Interviewer: How does the starting design sit on its target? It is a nanobody against the BetR N-terminal domain-containing transcription regulator from Rathayibacter, possibly one domain of that protein.

Target: MNDALHPDPGTAVVIDAVNRSHRSHASIARSLGISDSTMHRKMTCKSPMTVAEADRICRTLRTTFSAELRRAQV

Starting design: AVQLQASGGGFVQPGGSLRLSCAASGFTANNYPMGWFRQAPGKEREFVSYIGAYGAGTYYADSVKGRFTISRDNSKNTVYLQMNSLRAEDTATYYCAKRDLAGPYDSADSVDYWGQGTQVTVSS

In silico complex, binder last:
């Protein structure tokens, strides 16, 4: 099942920002008011990430989804 | 089955260059974060470089920044590590990694599959 779960380019940008930040999923989930398991499923592509969710995650990292898209050029 | 075949290692003089290749099969390399780690005898495996899914970001260990470049050729499903200005301390076995989607970019604990190593020896 290795290739069945993978991000689209927009989701990949958010995942990259989180991976770069070294922030824990738990700390981000607390900031968003969601469970650790919900955050984990989004970060591993087991549930979809909406544009609104992408931007909320980025804002916990003191950036925006739009800014991260421009930086990554994906 | 996932396989990662690393190649391109060898003997080189200080200041020289090598390009390592990591040919992936059983998955699409562009869909996942990929990376390189290295391990010298008697030392822990250490982070070298990271490339995000779709090229979303690239990162390097401070010790190699400015000298090494990670890249990916999607037509060949292959990740590369261009190593320039090689030094004796770069001598190690280099491992290609298919990384977990999530995890700190420099963490060996966030690796899904490890390739076989390829030896790089920098010596006069």
């Amino acid at each position: 099942m290795n290739d069945a779960l993978h991000p689209d380019p927009g989701t990949a940008v958010v995942i990259d920002a989180v991976n770069r930040s070294h922030r824990s999923h738990a700390s981000i989930a607390r900031s968003l008011g969601i469970s650790d398991s919900t955050m984990h499923r989004k970060m591993t592509c087991k549930s979809p990430m909406t544009v609104a969710e992408a931007d909320r995650i980025c804002r916990t990292l003191r950036t925006t989804f739009s800014a991260e898209l421009r930086r990554a050029q994906v | 089955a996932v396989q990662l075949q690393a190649s391109g290692g060898g003997f080189v003089q200080p200041g020289g260059s090598l390009r390592l290749s990591c040919a992936a099969s059983g998955f699409t390399a562009n869909n996942y974060p990929m990376g390189w780690f290295r391990q010298a005898p008697g030392k822990e495996r250490e982070f070298v470089s990271y490339i995000g899914a779709y090229g979303a970001g690239t990162y390097y260990a401070d010790s190699v920044k400015g000298r090494f470049t990670i890249s990916r050729d999607n037509s060949k499903n292959t990740v590369y590590l261009q190593m320039n200005s090689l030094r004796a301390e770069d001598t190690a076995t280099y491992y290609c990694a298919k990384r977990d989607l999530a995890g700190p970019y420099d963490s060996a604990d966030s690796v899904d599959y490890w390739g076989q190593g390829t030896q790089v020896t920098v010596s006069s």

Designer: Numbering runs sequentially along each chain. In CDR1, T28, N31 and Y32 meet the target's N-terminal loop at D3, L5 and H6. CDR2 rests Y54 against target P7, D8, P9 and A12, while its Y50 and Y59 hydrogen-bond to the adjoining helix. CDR3 sets L101 against target P7, T44 and C45, then runs past target N19 to H22. All structures here are modeled, and the effects on binding are estimates that no experiment has tested.

Interviewer: With that as the template, what comes of Y to H at position 32 and Y to R at position 105?

Designer: Predicted affinity falls sharply. Binder Y32 bonded to the target's L5 backbone and touched H6, while binder Y105 lay against target R20 and H22. The new design has no reliable placement, and neither change can be blamed alone.

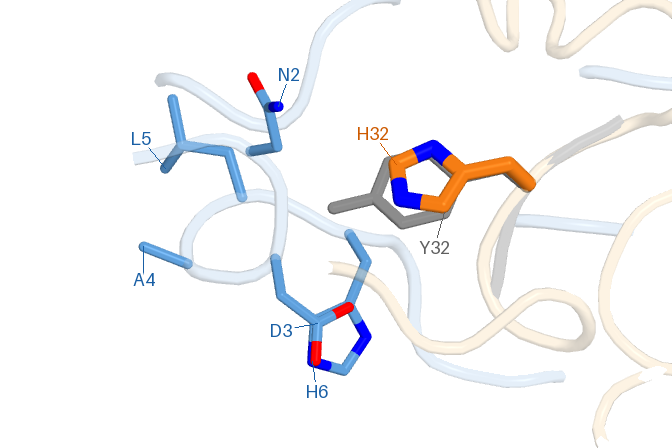
Y to H at position 32, laid onto the template's pose, with the old side chain gray, the new orange and target N2 to H6 blue. Each close-up shows one of several predicted models, with close polar atoms joined by dashes; the description keeps to bonds found in a majority of the models.

Interviewer: And L to S at position 101, with A to G at position 102?

Designer: That design is far inferior by the score. The old side chains covered target P7 and M43 to C45. Shrinking both probably removes useful nonpolar surface, though the new pose is too uncertain to tell.

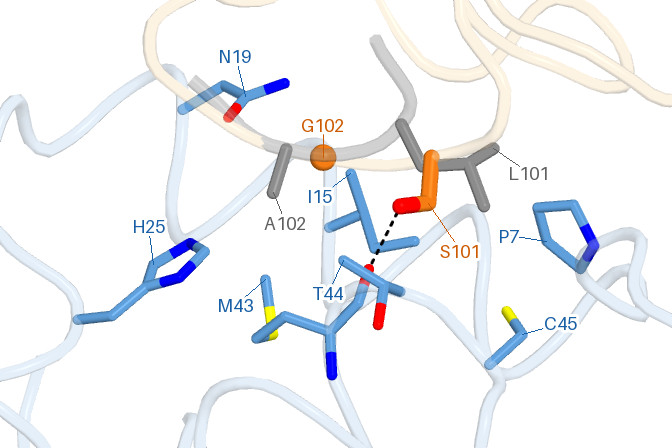
L to S at position 101 and A to G at position 102, with target P7, N19 and M43 to C45.

Interviewer: What about Y to D at position 32 alone?

Designer: Predicted affinity falls steeply, and no dependable pose emerges. Aspartate cannot replace the ring against target H6, and its charge may repel target D3.

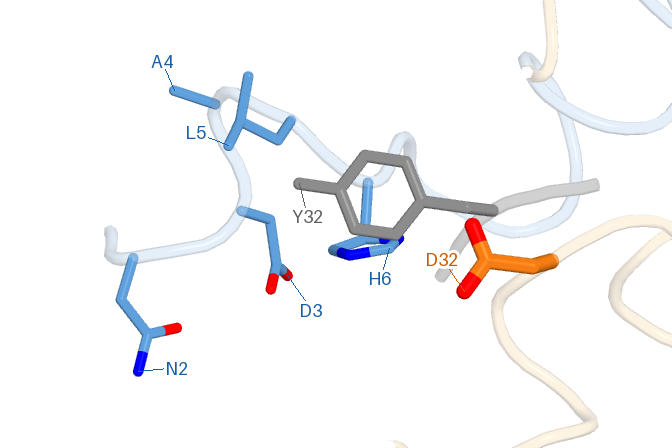
Y to D at position 32, with target N2 to H6.

Interviewer: N to D at position 31, plus Y to N at position 32?

Designer: By the score, it is far inferior. Both original residues touched target H6, and binder N31 bonded to target D3. Losing a ring while adding an acid may hurt, but the new contacts are unresolved.

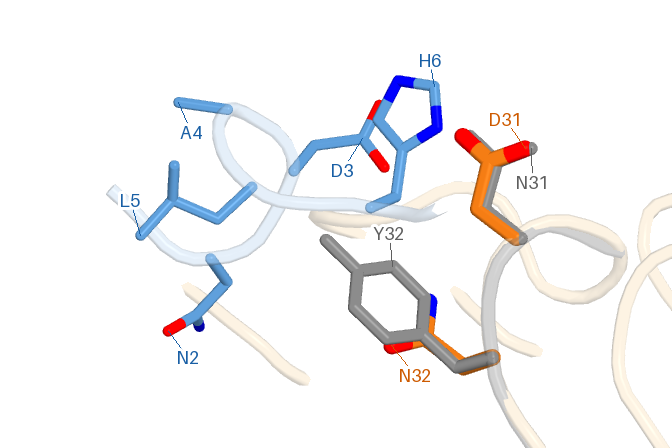
N to D at position 31 and Y to N at position 32, overlaid on the template's pose beside target N2 to H6.

Interviewer: How about A to P at position 56 and D to Y at position 106?

Designer: There is a large fall in predicted affinity. Binder A56 sat against target V13 and D16, and binder D106 bonded to target H22. Proline might distort CDR2, or tyrosine might crowd its site; without a trustworthy pose, both are guesses.

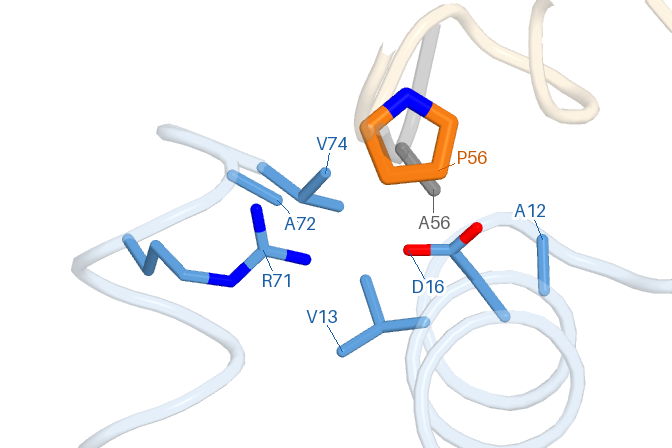
A to P at position 56, with target A12, V13 and D16.

Interviewer: What follows from N to Y at position 31 and P to R at position 104?

Designer: Predicted affinity rises greatly, and this becomes the template. Binder Y31 trades a hydrogen bond for packing against target D3, while still touching H6. R104 keeps proline's contact with target H22 and bonds to the backbone of target R20 and S21, as suits a long hydrogen-bond donor. Binder Y32 loses its packing against target H6, and binder Y105 and D106 let go of target H22. Either change could supply the gain.

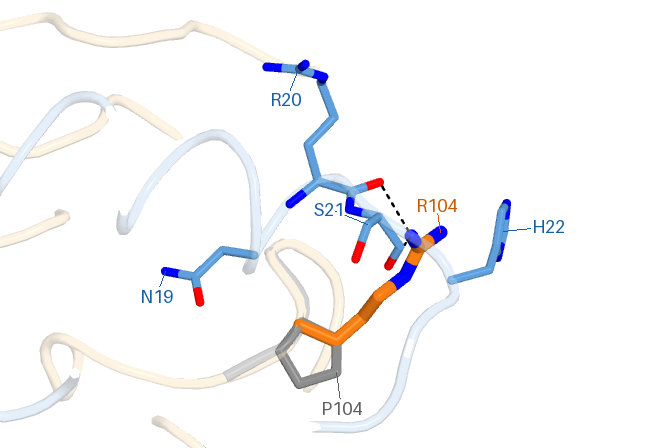
P to R at position 104, with target N19 to H22.

Interviewer: Then Y to F at position 32, with R to M at position 99?

Designer: The design is superior by the score, so both changes carry forward. Y32 had come to graze the target's loop, whereas F32 rests against its D3 and H6. Binder G26 gains a backbone bond to target N2, though binder A56 leaves target V13 and D16. Neither residue at position 99 makes lasting contact, but an indirect contribution is possible.

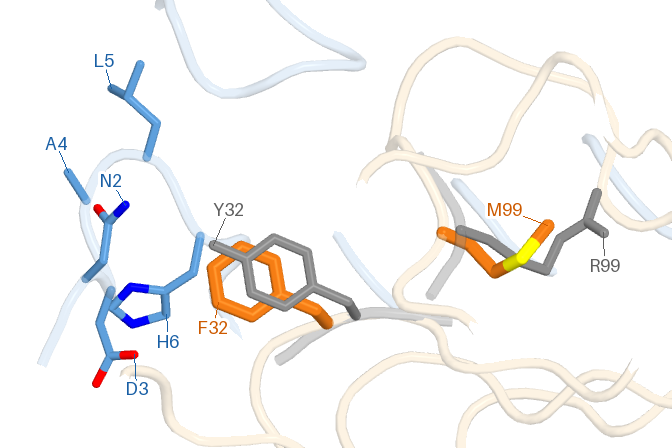
Y to F at position 32 and R to M at position 99, with target N2 to H6.

Interviewer: What of Y to S at position 31 and A to S at position 102?

Designer: Predicted affinity falls. S31 retains target H6 but loses D3, and the binder's G26 bond disappears. Position 102 only skims the target either way, so I suspect the missing ring.

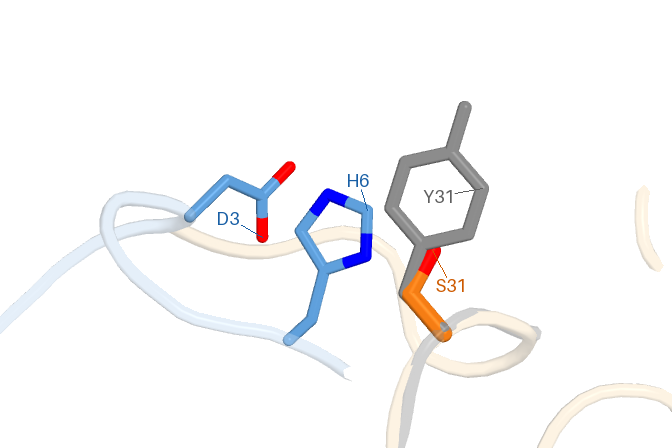
Y to S at position 31, with target D3 and H6.

Interviewer: And F to W at position 32?

Designer: Predicted affinity rises, giving a new template. W32 keeps the packing against target D3 and H6, extends it to L5 and P7, and hydrogen-bonds to D3. Binder Y54 also gains a bond to target H6. Tryptophan's broad rings and NH donor seem well matched to this loop.

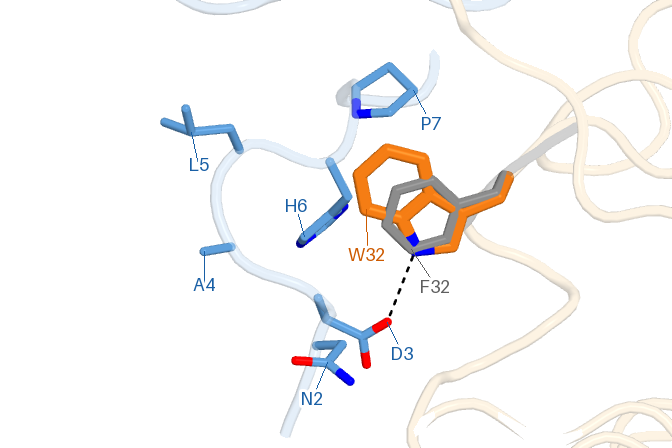
F to W at position 32, with target N2 to P7.

Interviewer: W to L at position 32?

Designer: Leucine is inferior by the score. It touches only target H6, and the binder's V2 and G26 lose target N2. Being hydrophobic is apparently not enough without tryptophan's reach or hydrogen bond.

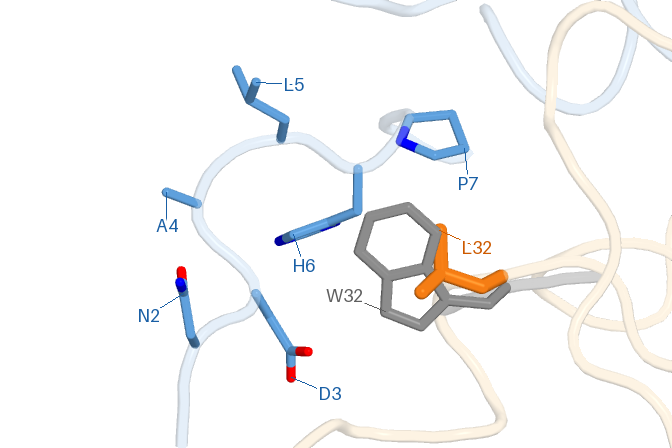
W to L at position 32, with target N2 to P7.

Interviewer: What does Y to G at position 50 do?

Designer: Predicted affinity holds about level, and the template keeps Y50. Its hydrogen bond to target N19 goes, but binder Y59 picks up a bond to the same residue, which may compensate.

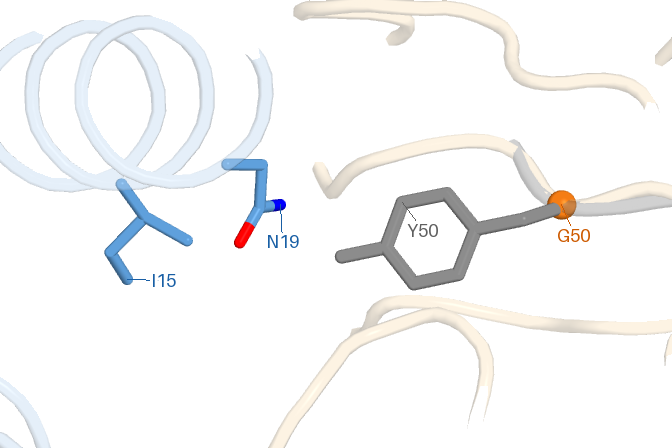
Y to G at position 50, with target I15 and N19.

Interviewer: Y to F at position 50, together with Y to T at position 54?

Designer: That is far inferior by the score, and cannot be placed with confidence. Binder Y54 bonded to target H6 and the P7 backbone, and lay across P7 to P9, A12 and V74. Since position 50 tolerates glycine, losing the Y54 ring is the likelier cause, though it is not isolated.

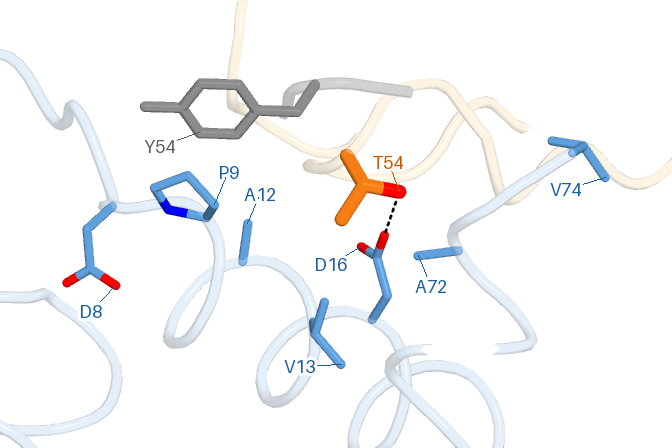
Y to T at position 54, with target D8, P9, A12 and V74.

Interviewer: How do Y to N at position 31 and W to Y at position 32 fare?

Designer: Predicted affinity falls a long way. N31 loses target D3, while Y32 bonds to that residue's backbone but misses target P7. The binder's V2 and G26 also release target N2. The smaller pair seems to cover the loop less fully.

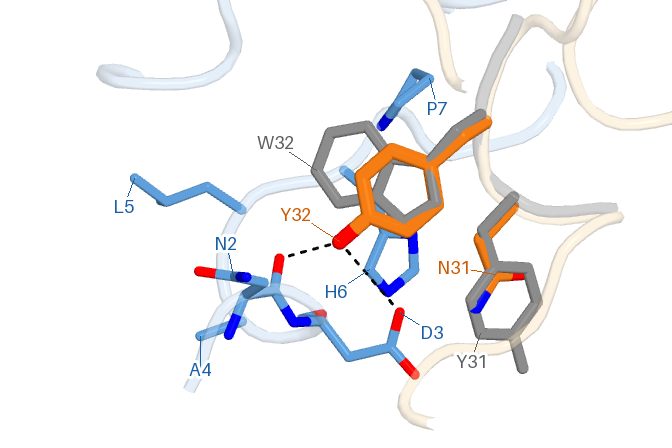
Y to N at position 31 and W to Y at position 32, with target N2 to P7.

Interviewer: And Y to D at position 31, with Y to F at position 59?

Designer: By the score, that design is greatly inferior. D31 loses target D3, perhaps through charge repulsion, and the backbone bonds from binder G26 and T28 vanish. F59 touches target N19 and R20 but lacks the hydroxyl for bonding to D16. Both losses could matter.

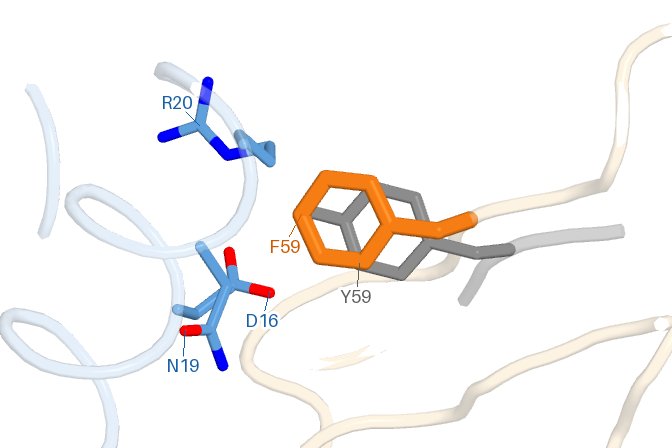
Y to F at position 59, with target D16, N19 and R20.

Interviewer: What about W to Y at position 32 and R to P at position 104?

Designer: Predicted affinity falls markedly. Y32 bonds to the backbone of target N2 and L5 but packs against H6 alone. P104 cannot make arginine's bond to target H22 and merely brushes N19. The two effects cannot be separated.

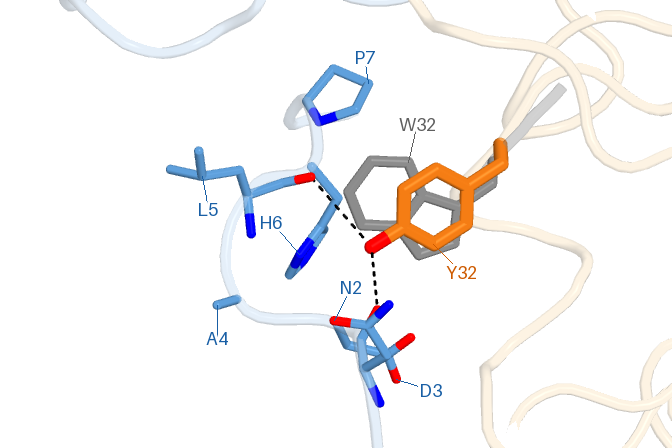
W to Y at position 32, with target N2 to P7.

Interviewer: Y to S at position 31 by itself?

Designer: It is far inferior by the score. S31 keeps target H6 but loses D3, binder W32 slips off target P7, and binder V2 and G26 lose target N2. This single change suggests that the tyrosine helps seat the surrounding loop.

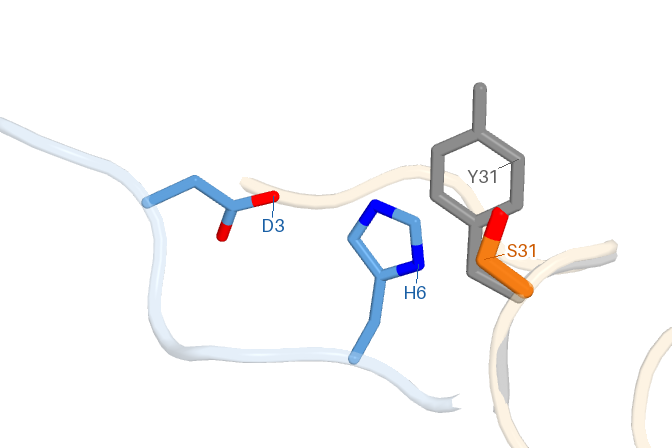
Y to S at position 31, with target D3 and H6.

Interviewer: Which design is best overall?

Designer: The one carrying Y31, W32, M99 and R104. It is far superior to the start by the score, and its interface is confidently predicted.

Final design: AVQLQASGGGFVQPGGSLRLSCAASGFTANYWPMGWFRQAPGKEREFVSYIGAYGAGTYYADSVKGRFTISRDNSKNTVYLQMNSLRAEDTATYYCAKMDLAGRYDSADSVDYWGQGTQVTVSS

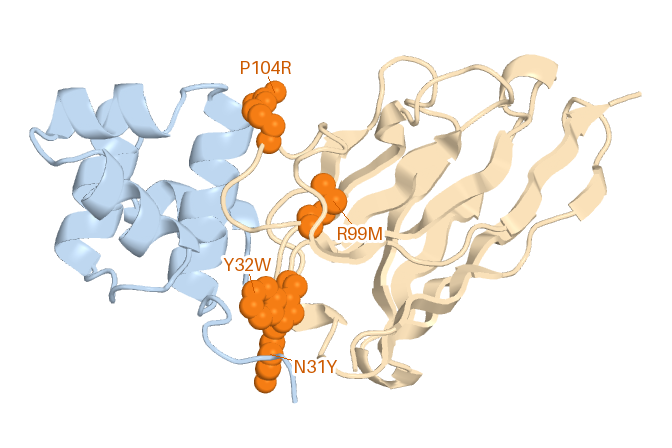
The final complex, with the target pale blue, the binder pale orange and side chains that differ from the start as orange spheres.

Interviewer: So what does this target want from a binder?

Designer: The predictions favor large aromatics against its N-terminal loop: tyrosine at binder position 31 and tryptophan at 32, each supported by single changes. Smaller or acidic residues there are best avoided. Paired changes suggest, less firmly, keeping Y54 across target P7 to A12, the Y59 hydroxyl at target D16, nonpolar L101 against target P7 and T44, and R104 as a donor near target H22. They also disfavor combining binder P56 with Y106. Position 50 can lose its ring at little predicted cost, while the contribution of M99 remains unknown.